# Designing a nanobody against an anti-sigma factor antagonist

The target is an anti-sigma factor antagonist from Dactylosporangium.

Target sequence: MTSGQQPIRSSVRERTWRNVVNDETVWELTVHRDGRSARLATVGDLDLDSAPKLLTEVAGQLEAGVRELVIDLAGLVFIDSSGLGTLVGCWRRAQQAGATLIVANPGPDVSMTLEITGLDQILPIRHEKQTA

Starting nanobody, numbered sequentially rather than by an antibody scheme: QVQLVETGGGLVQPGGSLRLSCTASGFTVRRYMINWVRQAPGKGLEWLSSIRNRRAIKTYADSVKGRFTISRDNAKNTLYLQMNSLQPDDTAVYFCARGNMFGGRPIAHYWGQGTQVTVSS

This is the structural model for those sequences.
Amino acid sequence: MTSGQQPIRSSVRERTWRNVVNDETVWELTVHRDGRSARLATVGDLDLDSAPKLLTEVAGQLEAGVRELVIDLAGLVFIDSSGLGTLVGCWRRAQQAGATLIVANPGPDVSMTLEITGLDQILPIRHEKQTA
Amino acid sequence: QVQLVETGGGLVQPGGSLRLSCTASGFTVRRYMINWVRQAPGKGLEWLSSIRNRRAIKTYADSVKGRFTISRDNAKNTLYLQMNSLQPDDTAVYFCARGNMFGGRPIAHYWGQGTQVTVSS
């Protein structure tokens, strides 16, 4: 008797983009969508190379009707002026669309960059607690 | 328990060479931006060179381009600064630091204790 199970339909959607050089991942972006909420997790660098993809994906999520965005920086180890400008640009686009955007979980290196540049005073920075 | 420990400083004659080492623990050097920075007597911090990410992207201050070379050995979790054509103005305490750059300044959360380099006849 063949199984009668059907695929479980879910509003959850996840896509990952990677830049791989010499078999090593330089940066990664994962977009996880759940209804009208989306989490964009960054890994590695947010610089001239990777920042355009983040902006494109944020814009695409807003166009698709997302109204609660989180840019998760927990895996981010490096950010430069291009990356910082992109975070601000993402936040401004969310405001223009009437959506909320949180910048979450910057590590020590990235937090220090945000603090020195004053962007921690502008961007909504949050440190999320991990559930055990 | 992030630690950075510099070694290899010492006294050299003008025109001489030294290789500094920076051994890291508590993190893997190939994931992060690591910097060489120096402080000459009575002066502020001067950024010299950085290496970052798995591609080993290297950058140098104009004052040391062509004379200094940053490198790393990921298996030993160690960075190096090869310094050639040393002059008395290169006399300083040399630090390695993990952190980012902004406006040409190192903004580093983790620093080594430094190693003295003295260039004198």

Nothing here is measured in a laboratory: the structures and their effects on binding are all computed predictions.

## CDR3 and its neighbouring loops

Round 1. What does R30Y+N100H do to the starting design?

Prediction: The pair is expected to be strongly deleterious, so the starting design remains the incumbent, the best so far. Binder R30 in CDR1 forms a salt bridge with target E24, whereas Y30 finds no lasting partner. In CDR3, H100 keeps the asparagine's contact with target F78 and its hydrogen bond to T113. The lost charge pair is a plausible cause, although binder R55 gains one with target D49 and neither edit is tested alone.

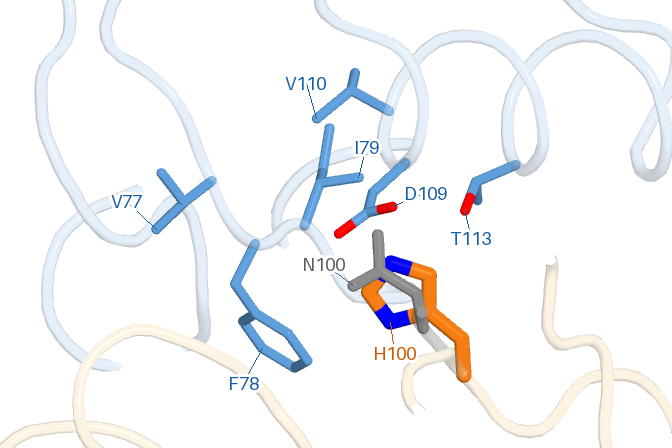
N100H is shown near target F78 and T113, with the old side chain gray, the new one orange and target residues blue. Each close-up shows one of several predicted models, with close polar atoms joined by dashes; the discussion ignores those that don't recur across predictions.

Round 2. How does N100R+F102H compare with the incumbent?

Prediction: It is predicted to bind worse and is dropped. Binder R100 still touches target T113 but gives up the hydrogen bond and the contact with F78. Binder F102 lies against target L84 and T117, while H102 meets I116 instead. Charged or polar replacements may suit this largely nonpolar surface poorly.

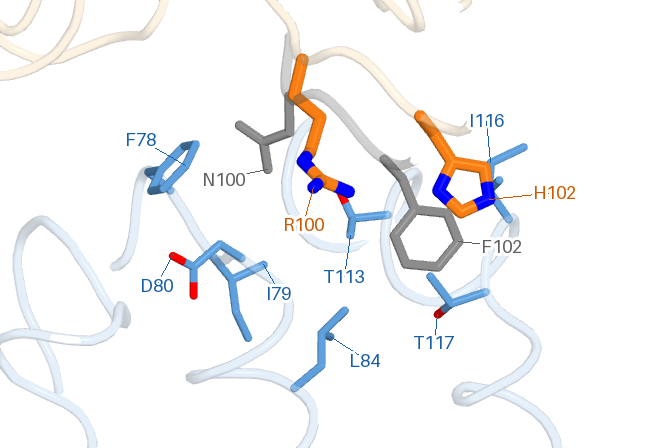
N100R+F102H is shown with target F78, L84, T113, I116 and T117.

Round 3. What follows from N53P+F102R?

Prediction: Modelled binding is far worse, and the incumbent stands. In CDR2, P53 trades the asparagine's hydrogen bond to target D45 for contact with V77 and F78. Binder R102 leaves target L84 and only grazes T117. Elsewhere, binder Y32 loses target V77 and binder R54 loses target E24, which suggests a disturbance reaching beyond the edited side chains.

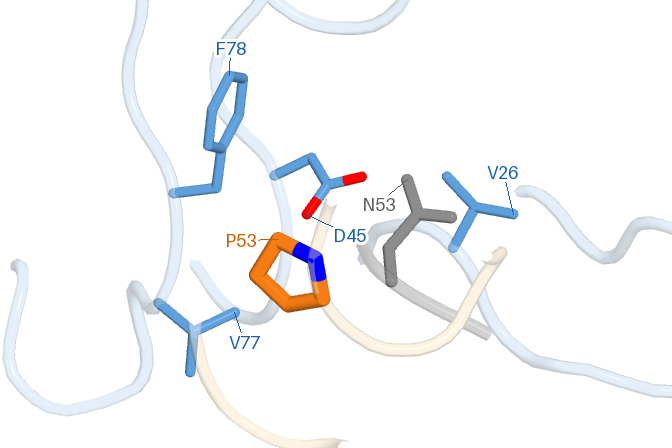
N53P is shown beside target D45, V77 and F78.

Round 4. What is the effect of H109R?

Prediction: The edit is predicted to be beneficial and joins the incumbent. Binder H109 in CDR3 rests on target P108, while the longer arginine brushes P108, M112 and E115. Binder I107 also shifts from target T113 to M112. A positive charge near acidic E115 may help, but such light contacts do not clearly explain the gain.

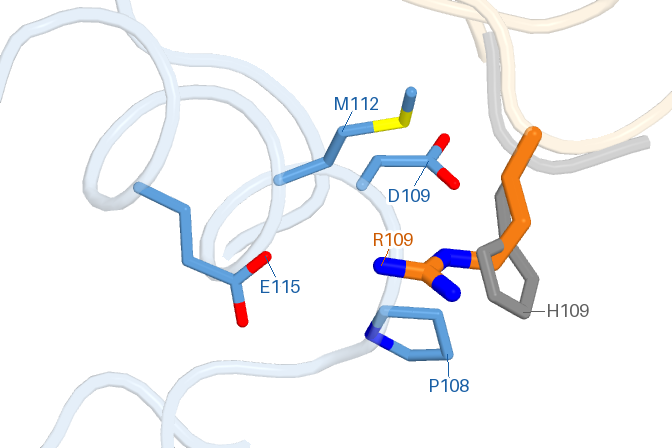
H109R is shown with target P108, D109, M112 and E115.

Round 5. How does the nanobody fare with M33P+N100M?

Prediction: It is predicted to bind better, and both edits are carried forward. In CDR1, P33 preserves the contact with target F78. The incumbent's N100 touches F78 too and hydrogen-bonds to target T113 and the I79 backbone. M100 gives up those bonds and settles among target F78, I79, D109 and V110. A flexible nonpolar chain plausibly fills this mostly hydrophobic site better, though the proline's share of the gain is unknown.

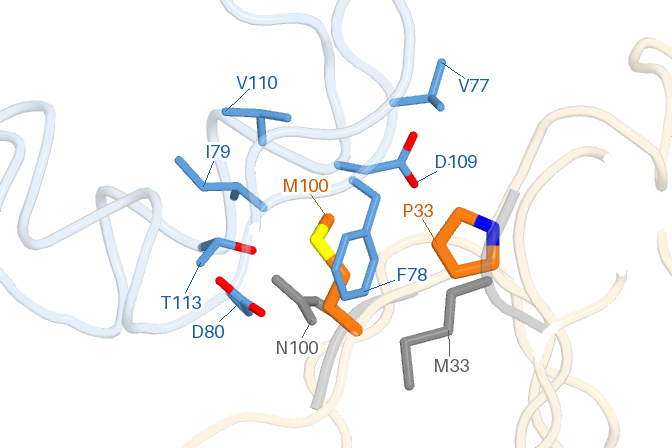
M33P+N100M is shown with target F78, I79, D109 and V110.

## CDR2 and the surface around target D45 and F78

Round 6. What happens with R55F?

Prediction: This edit is predicted to be strongly deleterious and is rejected. Binder R55 lies across the target strand residues V21 and V26, and F55 does the same. An aromatic ring looks reasonable beside two valines, and the unchanged contacts leave the penalty unexplained.

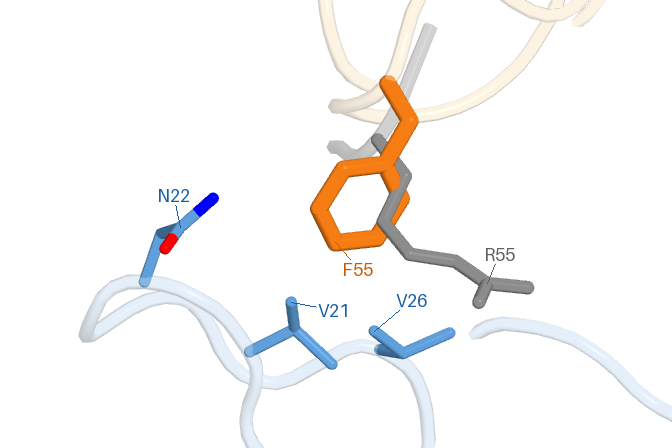
R55F is shown beside target V21, N22 and V26.

Round 7. Does N53D change binding?

Prediction: The variant is expected to bind worse, so N53 stays. The binder's asparagine hydrogen-bonds to target D45. Aspartate has nearly the same shape and still touches D45, but loses the bond and brings two negative charges together. That cost apparently outweighs new salt bridges from binder R55 to target D45 and D49.

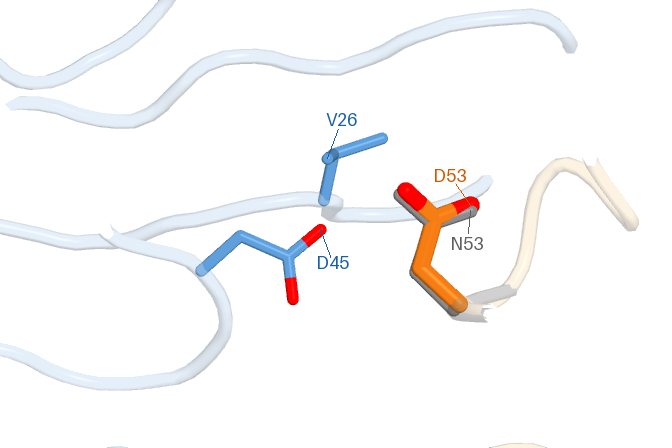
N53D is shown with target V26 and D45.

Round 8. Where does P33G+F102Y leave the design?

Prediction: Computed binding is much worse, and neither edit is kept. With no side chain, binder G33 loses its hold on target F78. Binder Y102 keeps target L84 and T117 but no longer reaches S81, which F102 touches in the incumbent. Lost packing, a looser CDR1 or the added hydroxyl could each contribute.

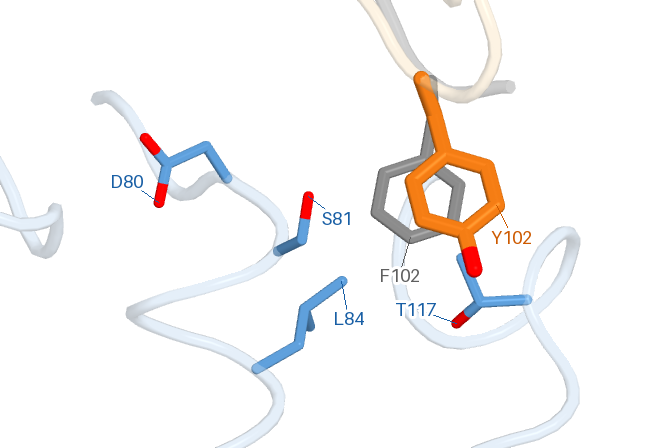
F102Y is shown with target D80, S81, L84 and T117.

Round 9. What does R52K+Y110W do?

Prediction: The pair is predicted to be deleterious and is set aside. Like the arginine, binder K52 forms salt bridges with target D45 and D47 and leans on F78. Binder W110 touches target P108 just as the tyrosine does. The contacts offer no explanation, so keeping the same partners does not guarantee the same predicted binding.

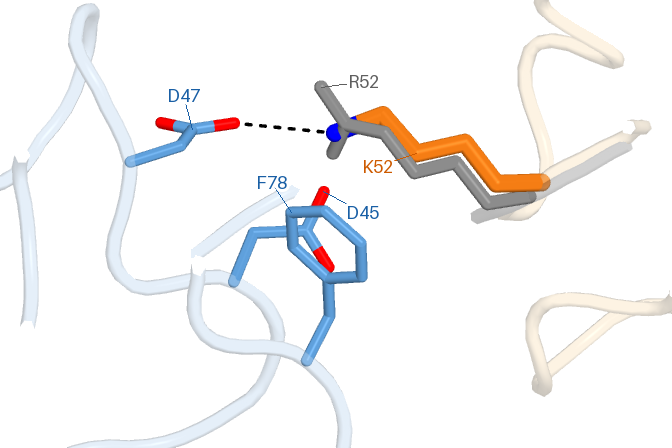
R52K is shown beside target D45, D47 and F78.

Round 10. How does N53K+R54Y compare with the incumbent?

Prediction: It is predicted to bind far worse and is discarded. Binder K53 replaces the hydrogen bond to target D45 with salt bridges to D45 and D47. Binder Y54 lies against target T25 and V26, but sacrifices the arginine's salt bridge to E24 and hydrogen bond to the T25 backbone. The new charge pairs may add little because binder R52 already engages both aspartates.

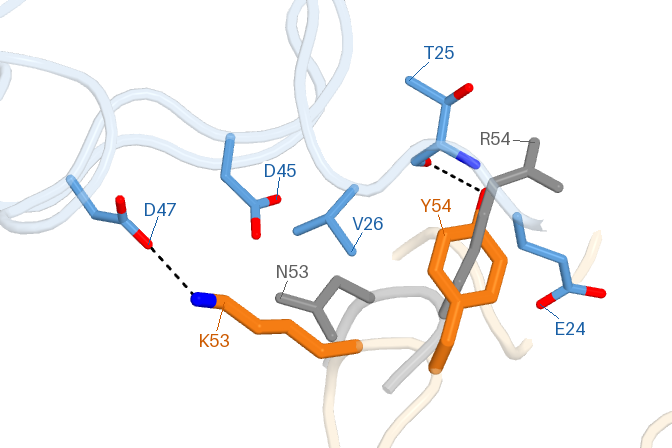
N53K+R54Y is shown with target E24, T25, V26, D45 and D47.

Round 11. What comes of R54L+Y110L?

Prediction: The expected effect is deleterious, and the incumbent is unchanged. Binder L54 touches target E24 and V26, but its side chain can form neither the salt bridge nor the hydrogen bond. In CDR3, the smaller L110 falls away from target P108. Either loss could matter, and a new salt bridge from binder R55 to target D49 does not appear to compensate.

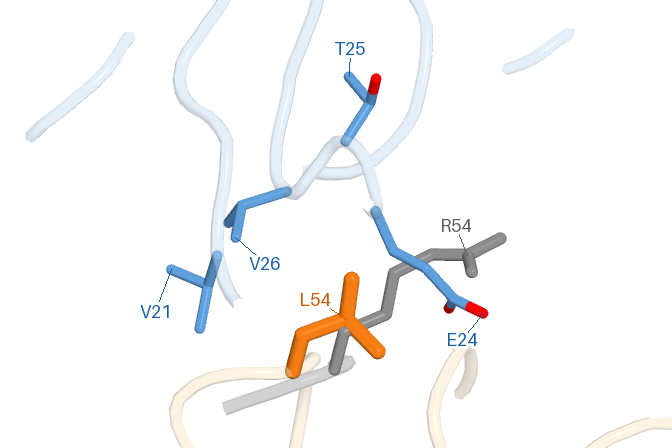
R54L is shown with target V21, E24, T25 and V26.

Round 12. What is the outcome of P33L+N53T?

Prediction: Far worse binding is predicted, so both edits are dropped. Binder L33 still meets target F78, and T53 now meets it too, abandoning D45. Binder M100 also loses target V110, and binder Y110 loses target P108. Crowding around F78 may shift the nanobody, adding to the cost of the missing hydrogen bond.

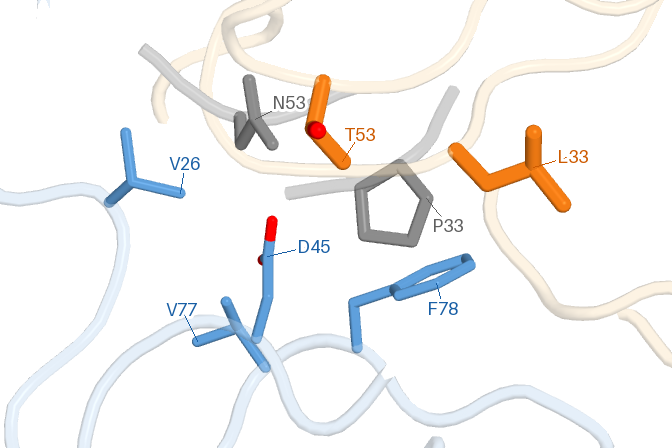
P33L+N53T is shown near target D45, V77 and F78.

## The target's helices and adjoining surfaces

Round 13. How does the design respond to M101V+F102L?

Prediction: It is predicted to bind better and becomes the incumbent. Binder position 101 makes no stable target contact as either residue. Binder L102 keeps target L84, releases S81 and T117, and picks up D80. Leucine may fit here better than a ring while staying nonpolar, but an indirect effect of V101 on the loop cannot be excluded.

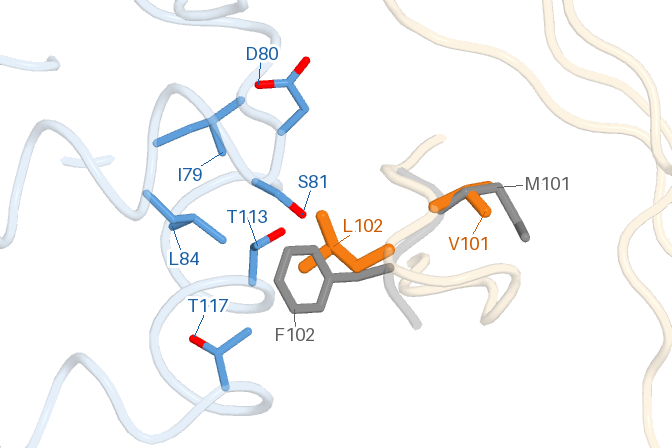
M101V+F102L is shown with target D80, S81, L84 and T117.

Round 14. What does P33Y do on its own?

Prediction: A strongly deleterious effect is computed, and P33 stays. Binder Y33 still touches target F78, but binder N53 loses its packing against target D45. Binder R109 also loses the hydrogen bond it makes in the incumbent to the backbone of target P108. Losses in both other loops suggest that the large ring, or the removal of proline's rigidity, changes how the nanobody sits.

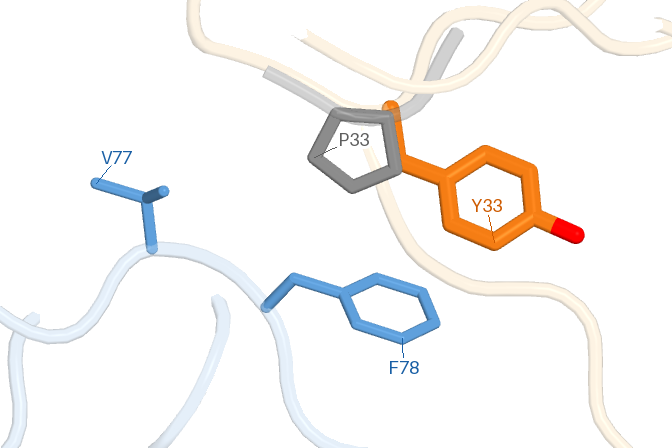
P33Y is shown beside target V77 and F78.

Round 15. How does Y32N+A108W fare?

Prediction: The variant is expected to bind much worse and is not kept. Binder N32 retains contact with target V77, and W108, for all its bulk, only skims target M112 as the alanine does. Binder R54 gains contact with target T25, but binder R109 loses both its hydrogen bond to target P108 and its packing against M112. The tryptophan may displace its neighbour, though the smaller residue at 32 could also be responsible.

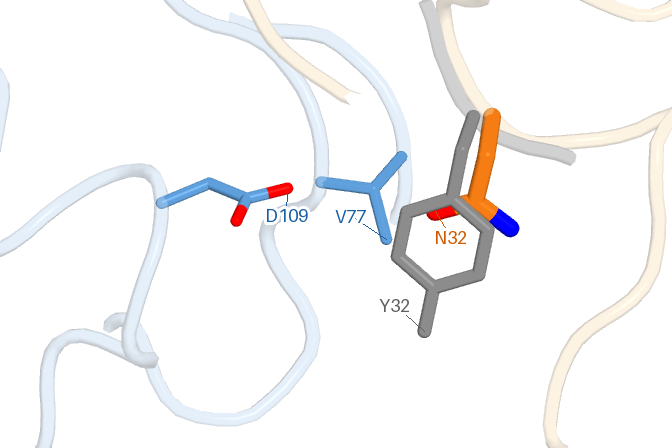
Y32N is shown with target V77 and D109.

Round 16. What is the effect of R55N+R105I?

Prediction: The pair is predicted to be about neutral, and the incumbent is retained. Binder N55 keeps target V21 and exchanges contact with V26 for a hydrogen bond to N22. Binder R105 has only a glancing contact with target I116, which I105 loses. Unless the edits offset each other, position 55 seems not to need a positive charge, tolerating a polar amide where phenylalanine fares badly.

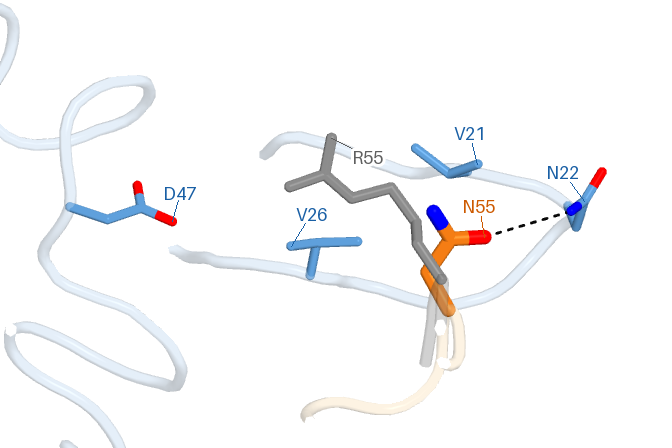
R55N is shown beside target V21, N22 and V26.

Round 17. What happens with M100N+I107L?

Prediction: Binding is predicted to be worse, and neither edit is adopted. Binder N100 recovers its hydrogen bonds to target T113 and the I79 backbone but gives up packing against I79, D109 and V110. Binder L107 keeps target I116 and moves from M112 to T113, while binder R109 gains a salt bridge with target E115. The result agrees with round 5 in suggesting that nonpolar packing suits position 100, although both rounds include a second edit.

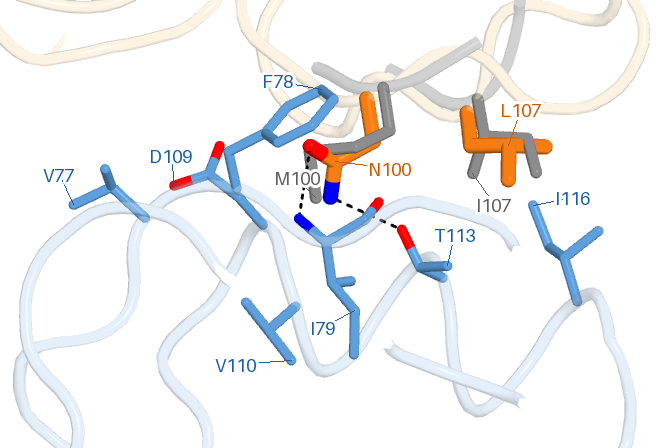
M100N+I107L is shown with target F78, I79, V110, T113 and I116.

## The whole interface

The best design is the incumbent from round 13, which carries M33P+N100M+M101V+F102L+H109R. It is predicted to bind far better than the starting nanobody, and its interface is modelled with confidence. Of its edits, only H109R is tested alone.

Final sequence: QVQLVETGGGLVQPGGSLRLSCTASGFTVRRYPINWVRQAPGKGLEWLSSIRNRRAIKTYADSVKGRFTISRDNAKNTLYLQMNSLQPDDTAVYFCARGMVLGGRPIARYWGQGTQVTVSS

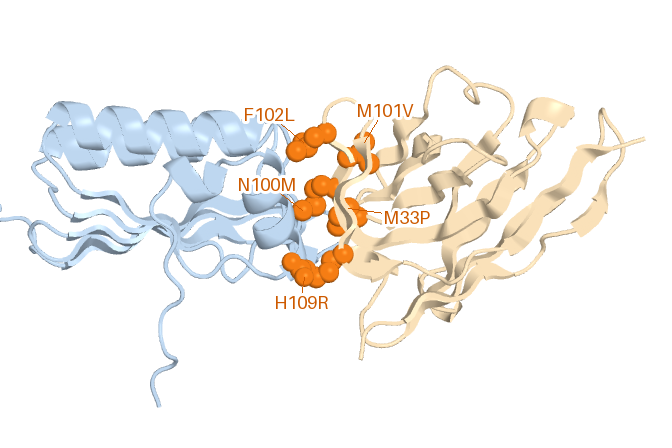
The whole final complex is shown with the target pale blue, the binder pale orange and the side chains that differ from the start as orange spheres.

On the target's acidic side, the predictions favor positive charges and hydrogen-bond donors in specific places. Binder R30 and R54 pair with target E24, binder R52 with target D45 and D47, and binder N53 hydrogen-bonds to D45. Every variant that alters one of these binder residues is predicted to bind worse, though only N53D isolates a single position. Binder R98, never edited, adds a salt bridge to target D109.

Around target F78 and the helices, the predictions favor nonpolar side chains of moderate size. Binder P33 and M100 meet F78, binder L102 meets target D80 and L84, and binder I107 covers target M112 and I116. Nearby, the binder's tyrosines Y32 and Y110 rest on target V77 and P108 respectively, and its R109 reaches the P108 backbone and M112. Binder position 55, beside target V21, appears to accept arginine or asparagine.

The predictions argue most directly against a negative charge at binder position 53, tyrosine at 33 and phenylalanine at 55. Paired edits also caution against glycine or leucine at 33, polar or charged groups at 102, and removing the arginines that face target E24. Extra salt bridges are a poor guide by themselves, since several variants gain them and are still predicted to bind worse.